Q: A phenylalanine in one of the target's loops is the landmark of this site, touched by the starting nanobody's CDR1, framework and CDR3 alike. The target is a DUF2922 domain-containing protein from Bacillaceae, possibly a single domain of it.

Its sequence is: MENVLELYFLTEEGKTAKLSIDNPKMPVDQEAVRQAMDIIIESKVFLTKSGFYVSKEEAQLVETAKTEYSFM

The starting nanobody is: QVQLVESGGGLVQPGGSLRLSCAASGFSDGAFSSNSLGWFRQAPGQGLEAVAAISADGSSTYYADSVKGRFTISRDNSKNTLYLQMNSLRAEDTAVYYCAAQLLDEDDSDVSKLYWGQGTLVTVSS

In silico complex, binder last:
């Protein structure tokens, strides 16, 4: 099972920007995510081509399961 | 692929100093110098805290209020290395410190991935 935490922000130019984290510590705590996103915004050093992150939009945990079918 | 390895942690007395290093590898040419970097920490039983961050060219820095005036973040893009100089250490600075790098997607600069190292333990105790 692979997990990706996807963080969505609005940028200064009003575009949606995604910041993803592979294999986040599980289980994901919603309040910890909210605080981390606020810290990322406040730092003003994480930049996109659309500018700095200015507000939070959402966070998603994406879980991927794979089943292999071998034809040997 | 992309790998971040922190070092320089250890046991130190209050008031002491440590210098953390983060060696980056697996970045495509120029990618390290094009991205923001940061230090985060997690004390036992606590949530993750951003400690310091630095822009790609080093011109902008961020420090948490709890470390301002005591810690200095820097980077050496020629060595693909991030540093954290920690002075006047206190017991509350005890934590596992993680290096983090934002890597912008080649096709969509509004998409990026945050990478972390495995962390280095700093213990401040008399």
């Amino acid at each position: 099972m692979e997990n990706v935490l996807e963080l969505y922000f609005l940028t200064e130019e009003g575009k949606t920007a995604k910041l993803s984290i592979d294999n986040p510590k599980m289980p994901v705590d919603q309040e910890a995510v909210r605080q981390a996103m606020d810290i990322i915004i406040e730092s003003k050093v994480f930049l996109t081509k659309s500018g700095f992150y200015v507000s939070k939009e959402e966070a998603q945990l994406v879980e991927t399961a794979k089943t292999e079918y071998s034809f040997m | 692929q992309v790998q971040l390895v922190e070092s320089g942690g250890g046991l130190v007395q209050p008031g002491g100093s440590l210098r953390l290093s983060c060696a980056a590898s697996g970045f495509s040419d120029g990618a390290f110098s094009s991205n923001s970097l940061g230090w985060f920490r997690q004390a036992p039983g606590q949530g993750l805290e951003a400690v310091a961050a630095i822009s790609a060219d080093g011109s902008s820095t961020y420090y948490a209020d709890s470390v301002k005036g005591r810690f200095t973040i820097s980077r050496d893009n020629s060595k693909n290395t991030l540093y954290l100089q920690m002075n006047s250490l206190r017991a509350e600075d005890t934590a596992v410190y993680y290096c983090a790098a934002q890597l912008l997607d080649e096709d969509d600069s509004d998409v990026s991935k945050l990478y972390w190292g495995q962390g280095t333990l700093v213990t401040v105790s008399s």

How are the mutants compared?

A: Each is judged against its parent, the best design so far. The structures and binding changes all come from computation, not from laboratory measurement. Numbering runs sequentially along each chain, without an antibody scheme.

Q: If the binder acquires Ser109 to Gly in CDR3, which way does binding move?

A: Upward, by prediction, so this mutant becomes the parent. Ser109 only grazes the target's Thr48 and Lys49, whereas glycine makes a backbone-to-backbone hydrogen bond with Lys49. The binder's Gln102 also gains a hydrogen bond to the target's Leu47 backbone. Glycine's flexibility may let CDR3 settle against this loop.

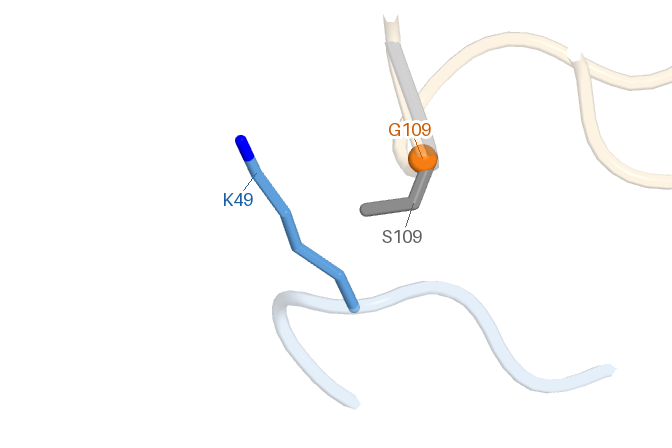
Ser109 to Gly, with the old side chain in gray, the new residue in orange and the target's Lys49 in blue. The close-ups each come from a single predicted structure, whose polar contacts are dashed; the discussion ignores those that don't recur across predictions.

Q: How does Gln102 to Asp with Gly109 to Tyr rank against the parent?

A: Far below it in predicted binding. In the parent, Gln102 rests against the target's Phe46, the landmark phenylalanine, and hydrogen-bonds to Leu47 and Tyr53, while Gly109 bonds to Lys49. The mutant cannot be placed reliably on the target, so its contacts are unknown.

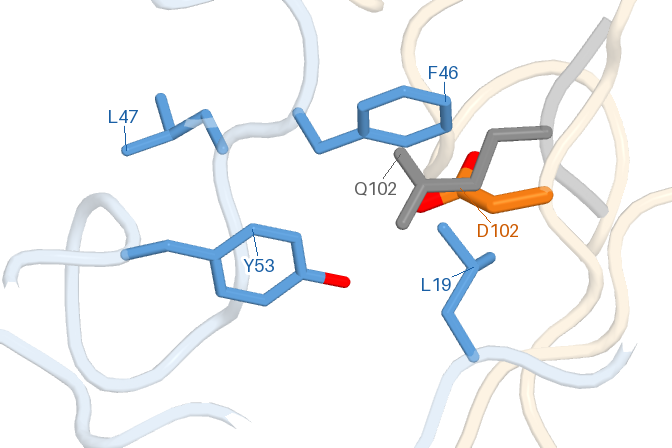
Gln102 to Asp beside the target's Leu19, Phe46, Leu47 and Tyr53.

Q: Is Gln102 to Tyr with Asp110 to Gln, both in CDR3, positive, negative or null for affinity?

A: Negative, the prediction says. Tyr102 keeps glutamine's hydrogen bonds and adds packing against the target's Leu19, Leu47 and Tyr53. Gln110 still bonds to the target's Lys18 and Ser50, but loses aspartate's bonds to Thr48 and the Ser50 backbone. That loss may outweigh the added packing, though the substitutions cannot be separated.

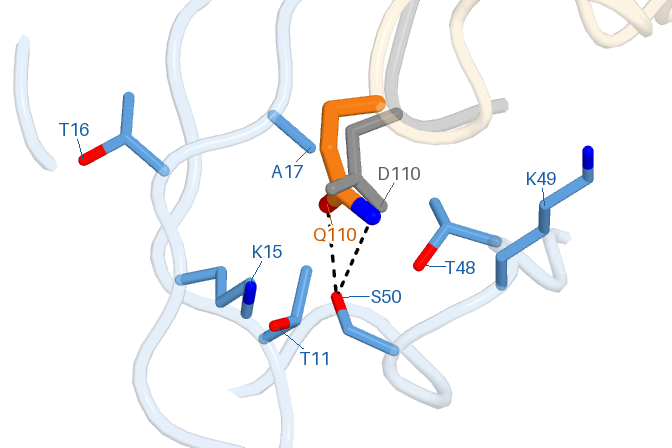
Asp110 to Gln among target residues including Lys15, Ala17, Thr48 and Ser50.

Q: Where does binding go with Tyr62 to Gln in CDR2 and Asp110 to Pro?

A: Steeply downward, as computed, with no trustworthy placement of the binder. The parent's Tyr62 lies against the target's Ser43, and Asp110 pairs its backbone with the target's Lys18. Proline lacks an amide hydrogen and restricts the backbone, so it plausibly disturbs that pairing, but losing the tyrosine ring could also contribute.

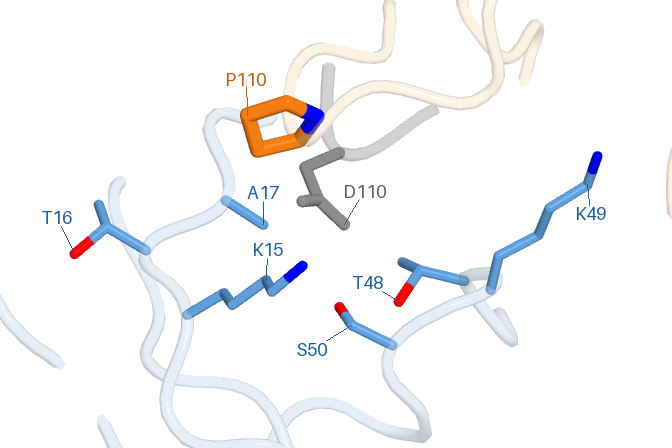
Asp110 to Pro near the target's Ala17, Thr48, Lys49 and Ser50.

Q: Where does Gln102 to Met with Ser112 to Arg rank?

A: Far below the parent, with no dependable bound structure predicted. The parent's Ser112, in CDR3, pairs with the backbone of the target's Lys18 and Ser20 and hydrogen-bonds to Tyr53. Arginine may be too large there, and methionine cannot reproduce glutamine's hydrogen bonding.

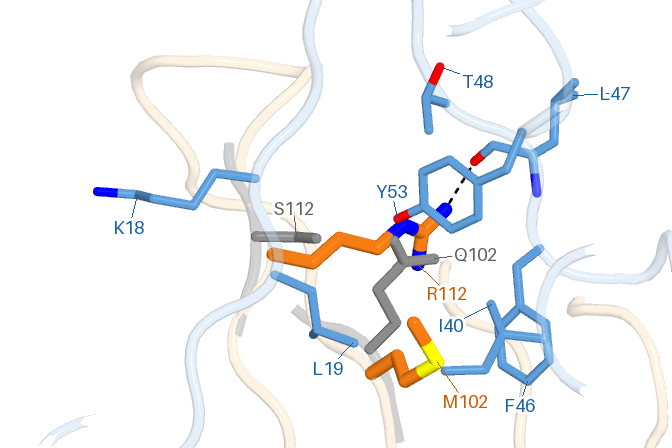
Ser112 to Arg and Gln102 to Met with the target's Lys18, Leu19, Phe46 and Tyr53.

Q: How does Gln102 to Leu rate on its own?

A: Strongly negative for predicted affinity. Leucine still touches the target's Phe46 and reaches Leu19, but the hydrogen bonds to Leu47 and Tyr53 disappear. Despite its hydrophobic neighbors, this position appears to need a polar group that reaches those partners.

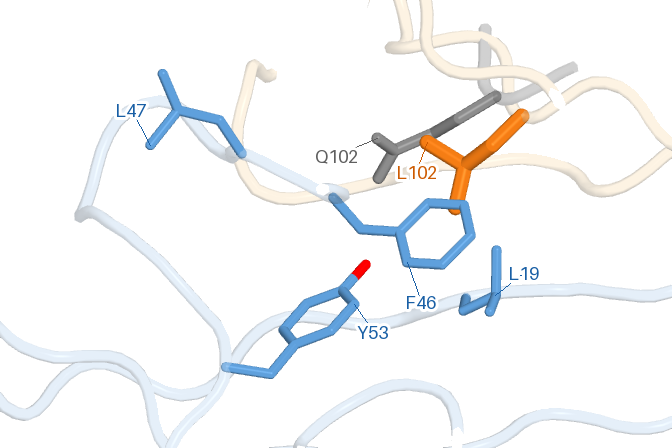
Gln102 to Leu beside the target's Leu19, Phe46, Leu47 and Tyr53.

Q: Suppose the parent acquires Asn35 to Ala in CDR1 and Ser112 to Gly. Which way does binding move?

A: Upward in the prediction, and both substitutions are carried forward. Position 35 has no consistent target contact before or after. Gly112 gives up serine's bond to the target's Tyr53 but keeps the backbone pairing with Lys18 and Ser20. The binder's Leu104 now meets the target's Thr48, while the binder's Lys113 loses packing against the target's Asp22. Removing the serine side chain may ease the fit, although Ala35 could contribute indirectly.

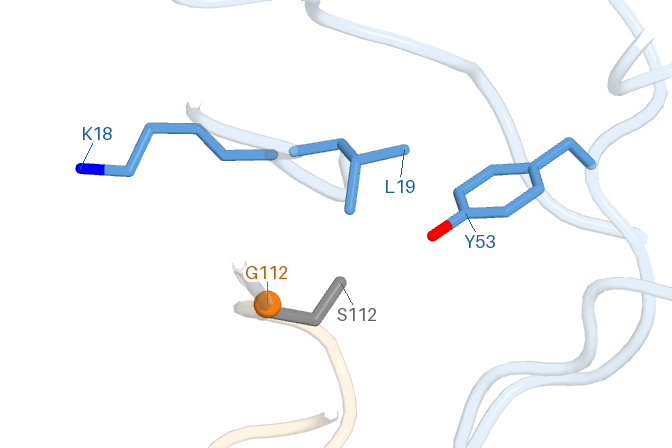
Ser112 to Gly beside the target's Lys18, Leu19 and Tyr53.

Q: How does Leu104 to Trp with Lys113 to Arg, both in CDR3, compare with this parent?

A: It is predicted to fall far below it. Trp104 keeps the contact with the target's Thr48 and adds Leu47. Arg113 preserves lysine's salt bridge to the target's Asp22 and packs against Ser20 and Asp22. These contacts do not explain the drop.

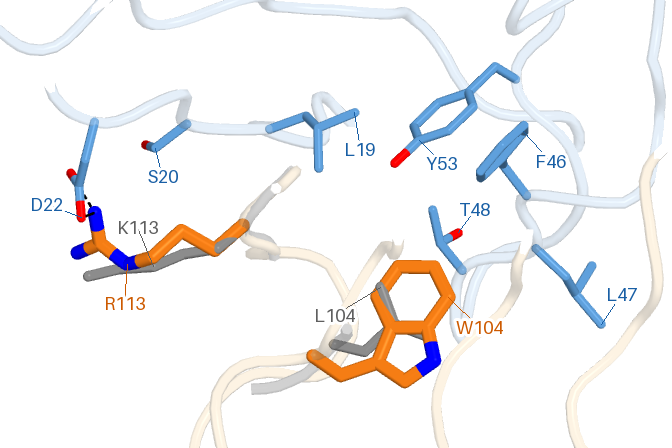
Leu104 to Trp and Lys113 to Arg with the target's Ser20, Asp22, Leu47 and Thr48.

Q: Is Asp108 to Ser in CDR3 positive, negative or null?

A: Most likely null for modelled affinity, so the parent stays. Aspartate only brushes the target's Lys49, and serine makes no lasting contact. The nearby opposite charges seem to contribute little.

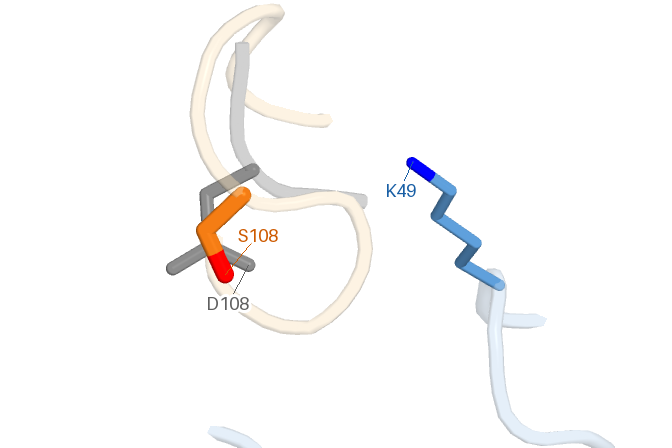
Asp108 to Ser near the target's Lys49.

Q: What direction does binding take with Gln102 to Tyr and Gly112 to Asp?

A: Sharply downward, by prediction. In the parent, Gln102 contacts the target's Phe46 and Tyr53, and Gly112 pairs with the target's strand at Lys18 and Ser20. The mutant's position is too uncertain to show what replaces those contacts. Aspartate may bring unwelcome size and charge to a tight spot, but Tyr102 also appears in an earlier mutant that ranks below its parent, so either could be responsible.

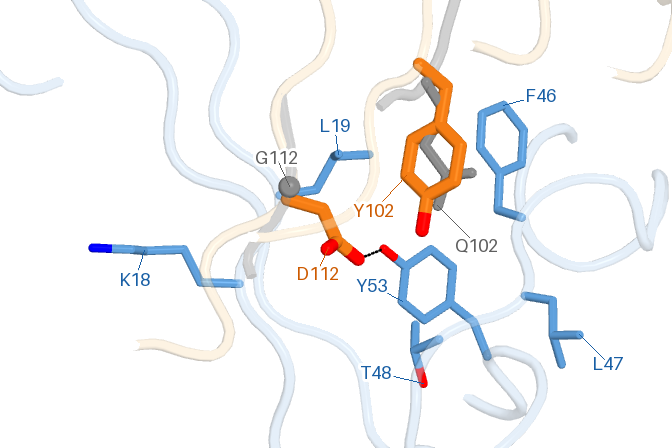
Gln102 to Tyr and Gly112 to Asp with the target's Lys18, Leu19, Phe46 and Tyr53.

Q: How should Ser60 to Met in CDR2, together with Gly112 to Asn, be ranked?

A: Far beneath the parent in computed binding. Met60 reaches the target's Phe52, where serine has no regular contact. Asn112 retains the backbone pairing, but the binder's Leu104 comes away from the target's Thr48. A larger residue at 112 may displace CDR3, which would also fit the arginine and aspartate mutants, though none of them isolates this position.

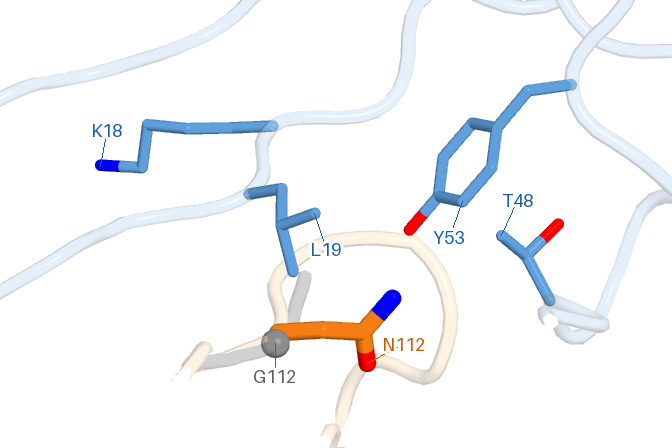
Gly112 to Asn beside the target's Lys18, Leu19, Thr48 and Tyr53.

Q: How does Ser36 to Ala in CDR1 rate?

A: Null, as far as the prediction shows, and it is not carried forward. Both residues lie against the target's Phe46, so the hydroxyl appears dispensable in this parent.

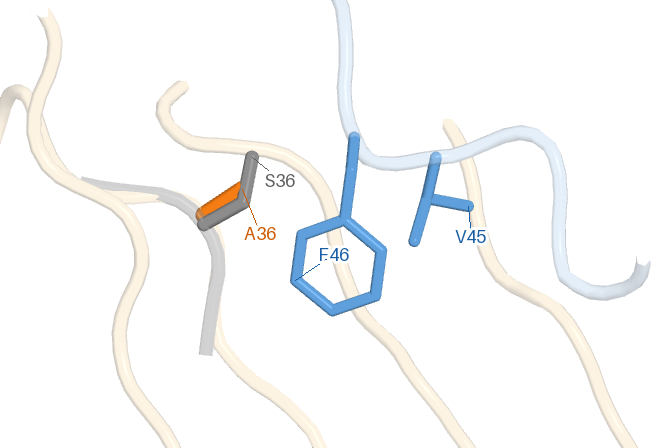
Ser36 to Ala beside the target's Val45 and Phe46.

Q: If the parent takes on Leu104 to Thr and Gly109 to Tyr, where does binding go?

A: A long way down, in the model. Thr104 loses leucine's packing against the target's Thr48 and merely skims Leu47. Tyr109 lies against the target's Lys49, but without glycine's backbone hydrogen bond. Next door, the binder's Asp110 loses its bonds to the target's Thr48 and the Ser50 backbone. Tyrosine may be unable to adopt the turn that glycine allows, although the shorter side chain at 104 could matter too.

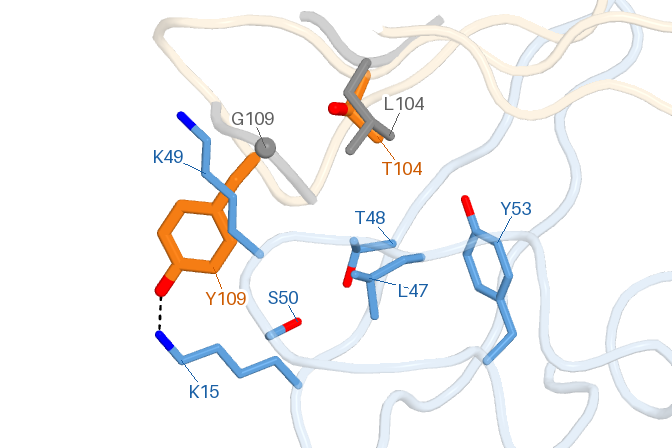
Gly109 to Tyr and Leu104 to Thr with the target's Leu47, Thr48, Lys49 and Ser50.

Q: Where does Leu104 to Tyr with Val111 to Gln, also in CDR3, stand against the parent?

A: Its expected binding is much lower. Gln111 packs against and hydrogen-bonds to the target's Lys18, which valine hardly reaches. Tyr104, however, gives up the contact with the target's Thr48 and finds no stable replacement. The aromatic ring may fit poorly where leucine sits, but the two effects cannot be told apart.

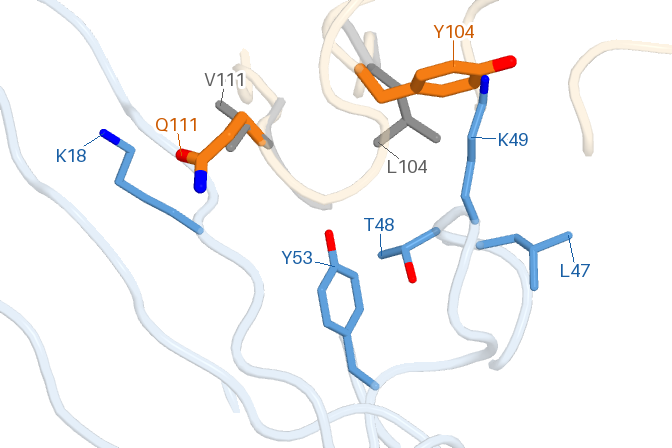
Leu104 to Tyr and Val111 to Gln with the target's Lys18, Leu47, Thr48 and Lys49.

Q: Is Leu114 to His, near the end of CDR3, positive, negative or null?

A: Heavily negative for predicted affinity. Leucine nestles against the target's Leu19 and Ile21 while its backbone bonds to Ser20. Histidine keeps that bond and the Leu19 contact, but trades Ile21 for Phe46. All three packing partners are hydrophobic, so a flat, polar ring is probably a poor substitute for a branched hydrocarbon.

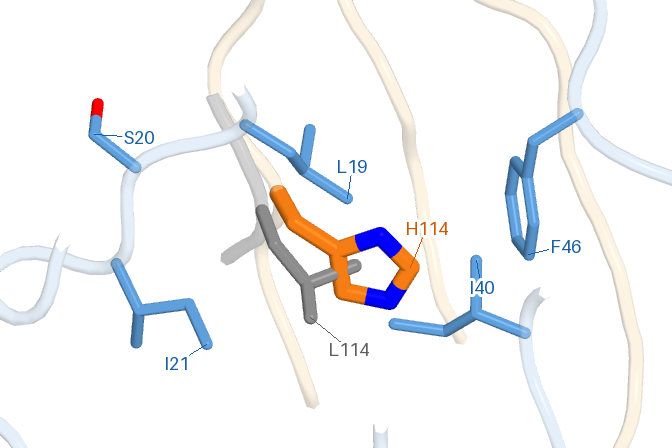
Leu114 to His among the target's Leu19, Ser20, Ile21, Ile40 and Phe46.

Q: Which way does binding move with Tyr62 to Trp and Leu104 to Gly?

A: Downward, and by a large predicted margin. Trp62 rests on the target's Ser43 as tyrosine does, gaining no new partner for its extra size. Gly104 has no side chain to meet the target's Thr48. That missing contact, perhaps with a looser CDR3, is a plausible cause, but a cost from tryptophan cannot be excluded.

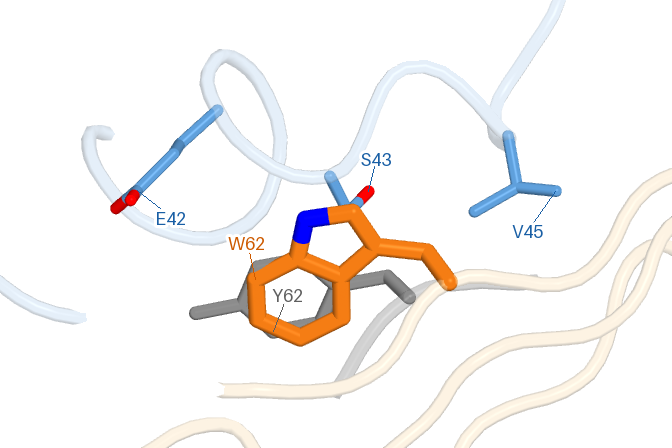
Tyr62 to Trp beside the target's Glu42, Ser43 and Val45.

Q: How does Ile54 to Pro with Ser55 to Asp, both in CDR2, rank?

A: Above the parent in modelled binding, so this mutant takes its place. Both old residues only graze the target's Val45, and neither new one touches the target consistently. Direct contacts therefore do not explain the gain. Proline and aspartate are both common in turns and might favor a useful CDR2 shape, but that is an inference, and neither can be credited alone.

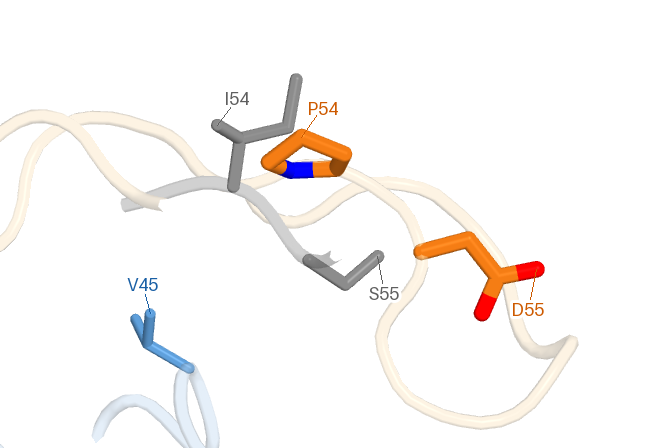
Ile54 to Pro and Ser55 to Asp near the target's Val45.

Q: How does Leu37 to Tyr in CDR1, combined with Leu114 to His, rate in this parent?

A: Strongly negative, as computed. Position 37 stays at the fringe, with leucine brushing the target's Val45 and tyrosine brushing Phe46 as well. His114 keeps contact with the target's Leu19, Ser20 and Phe46 and picks up Ile40, but again loses Ile21. Since histidine alone gives a large predicted drop in the previous parent, it could account for this one.

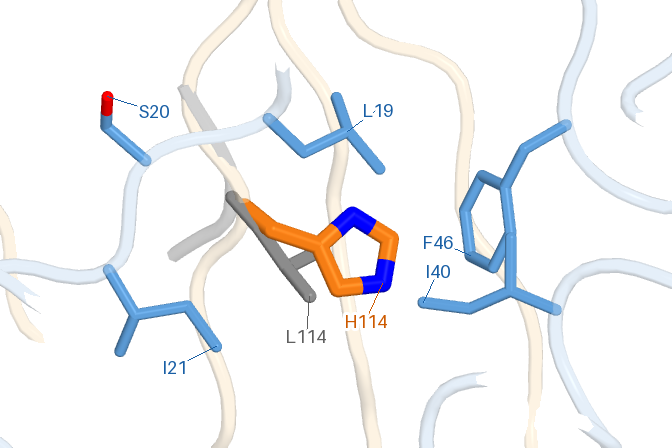
Leu114 to His surrounded by the target's Leu19, Ser20, Ile21, Ile40 and Phe46.

Q: If the parent acquires only Leu104 to Ser, what happens to binding?

A: It is predicted to move downward. Leucine packs against the target's Thr48, while serine makes only a glancing contact with Leu47. This mutant isolates position 104 and suggests that leucine's nonpolar bulk is useful. Bulk alone may not suffice, since the tryptophan and tyrosine mutants also rank lower, though each carries a second substitution.

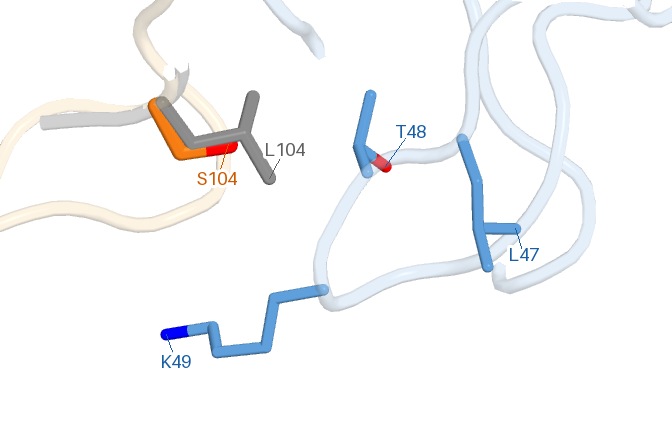
Leu104 to Ser near the target's Leu47, Thr48 and Lys49.

Q: Which design comes out best overall?

A: The one carrying Asn35 to Ala, Ile54 to Pro, Ser55 to Asp, Ser109 to Gly and Ser112 to Gly. It ranks far above the starting nanobody in predicted binding, and its interface is modelled with moderate confidence.

Its sequence is: QVQLVESGGGLVQPGGSLRLSCAASGFSDGAFSSASLGWFRQAPGQGLEAVAAPDADGSSTYYADSVKGRFTISRDNSKNTLYLQMNSLRAEDTAVYYCAAQLLDEDDGDVGKLYWGQGTLVTVSS

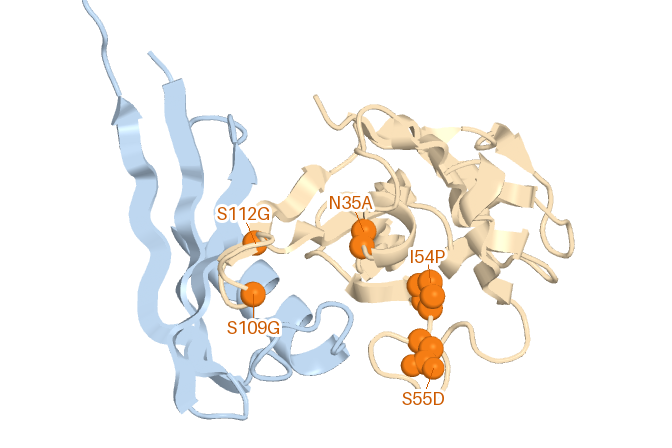
The whole final complex, with the target in pale blue, the binder in pale orange and the side chains that differ from the start as orange spheres.

Q: What does this target want from a binder?

A: The predictions favor a CDR3 that runs along the target's strand, with binder positions 110, 112 and 114 pairing their backbones with the target's Lys18 and Ser20. They favor glycine at 109, which bonds to the target's Lys49, and apparently a minimal residue at 112. Among the side chains, they prefer glutamine at 102, able both to lie against the target's Phe46 and to hydrogen-bond to Leu47 and Tyr53. Leucine suits 104, against the target's Thr48, and 114, among the target's Leu19, Ile21 and Phe46. The binder's Asp110 bonds to the target's Ser50, and the binder's Lys113 forms a salt bridge with the target's Asp22, though neither is varied alone.

Outside CDR3, serine or alanine serves at 36, the framework's Phe40 covers the target's Ile39, Val45 and Phe46, and CDR2 meets the target's Ser43 and Phe52. The predictions most clearly disfavor leucine at 102, histidine at 114 and serine at 104. Less certainly, because the evidence comes from double mutants, they argue against bulk at 109 or 112, aromatic rings at 104 and proline at 110.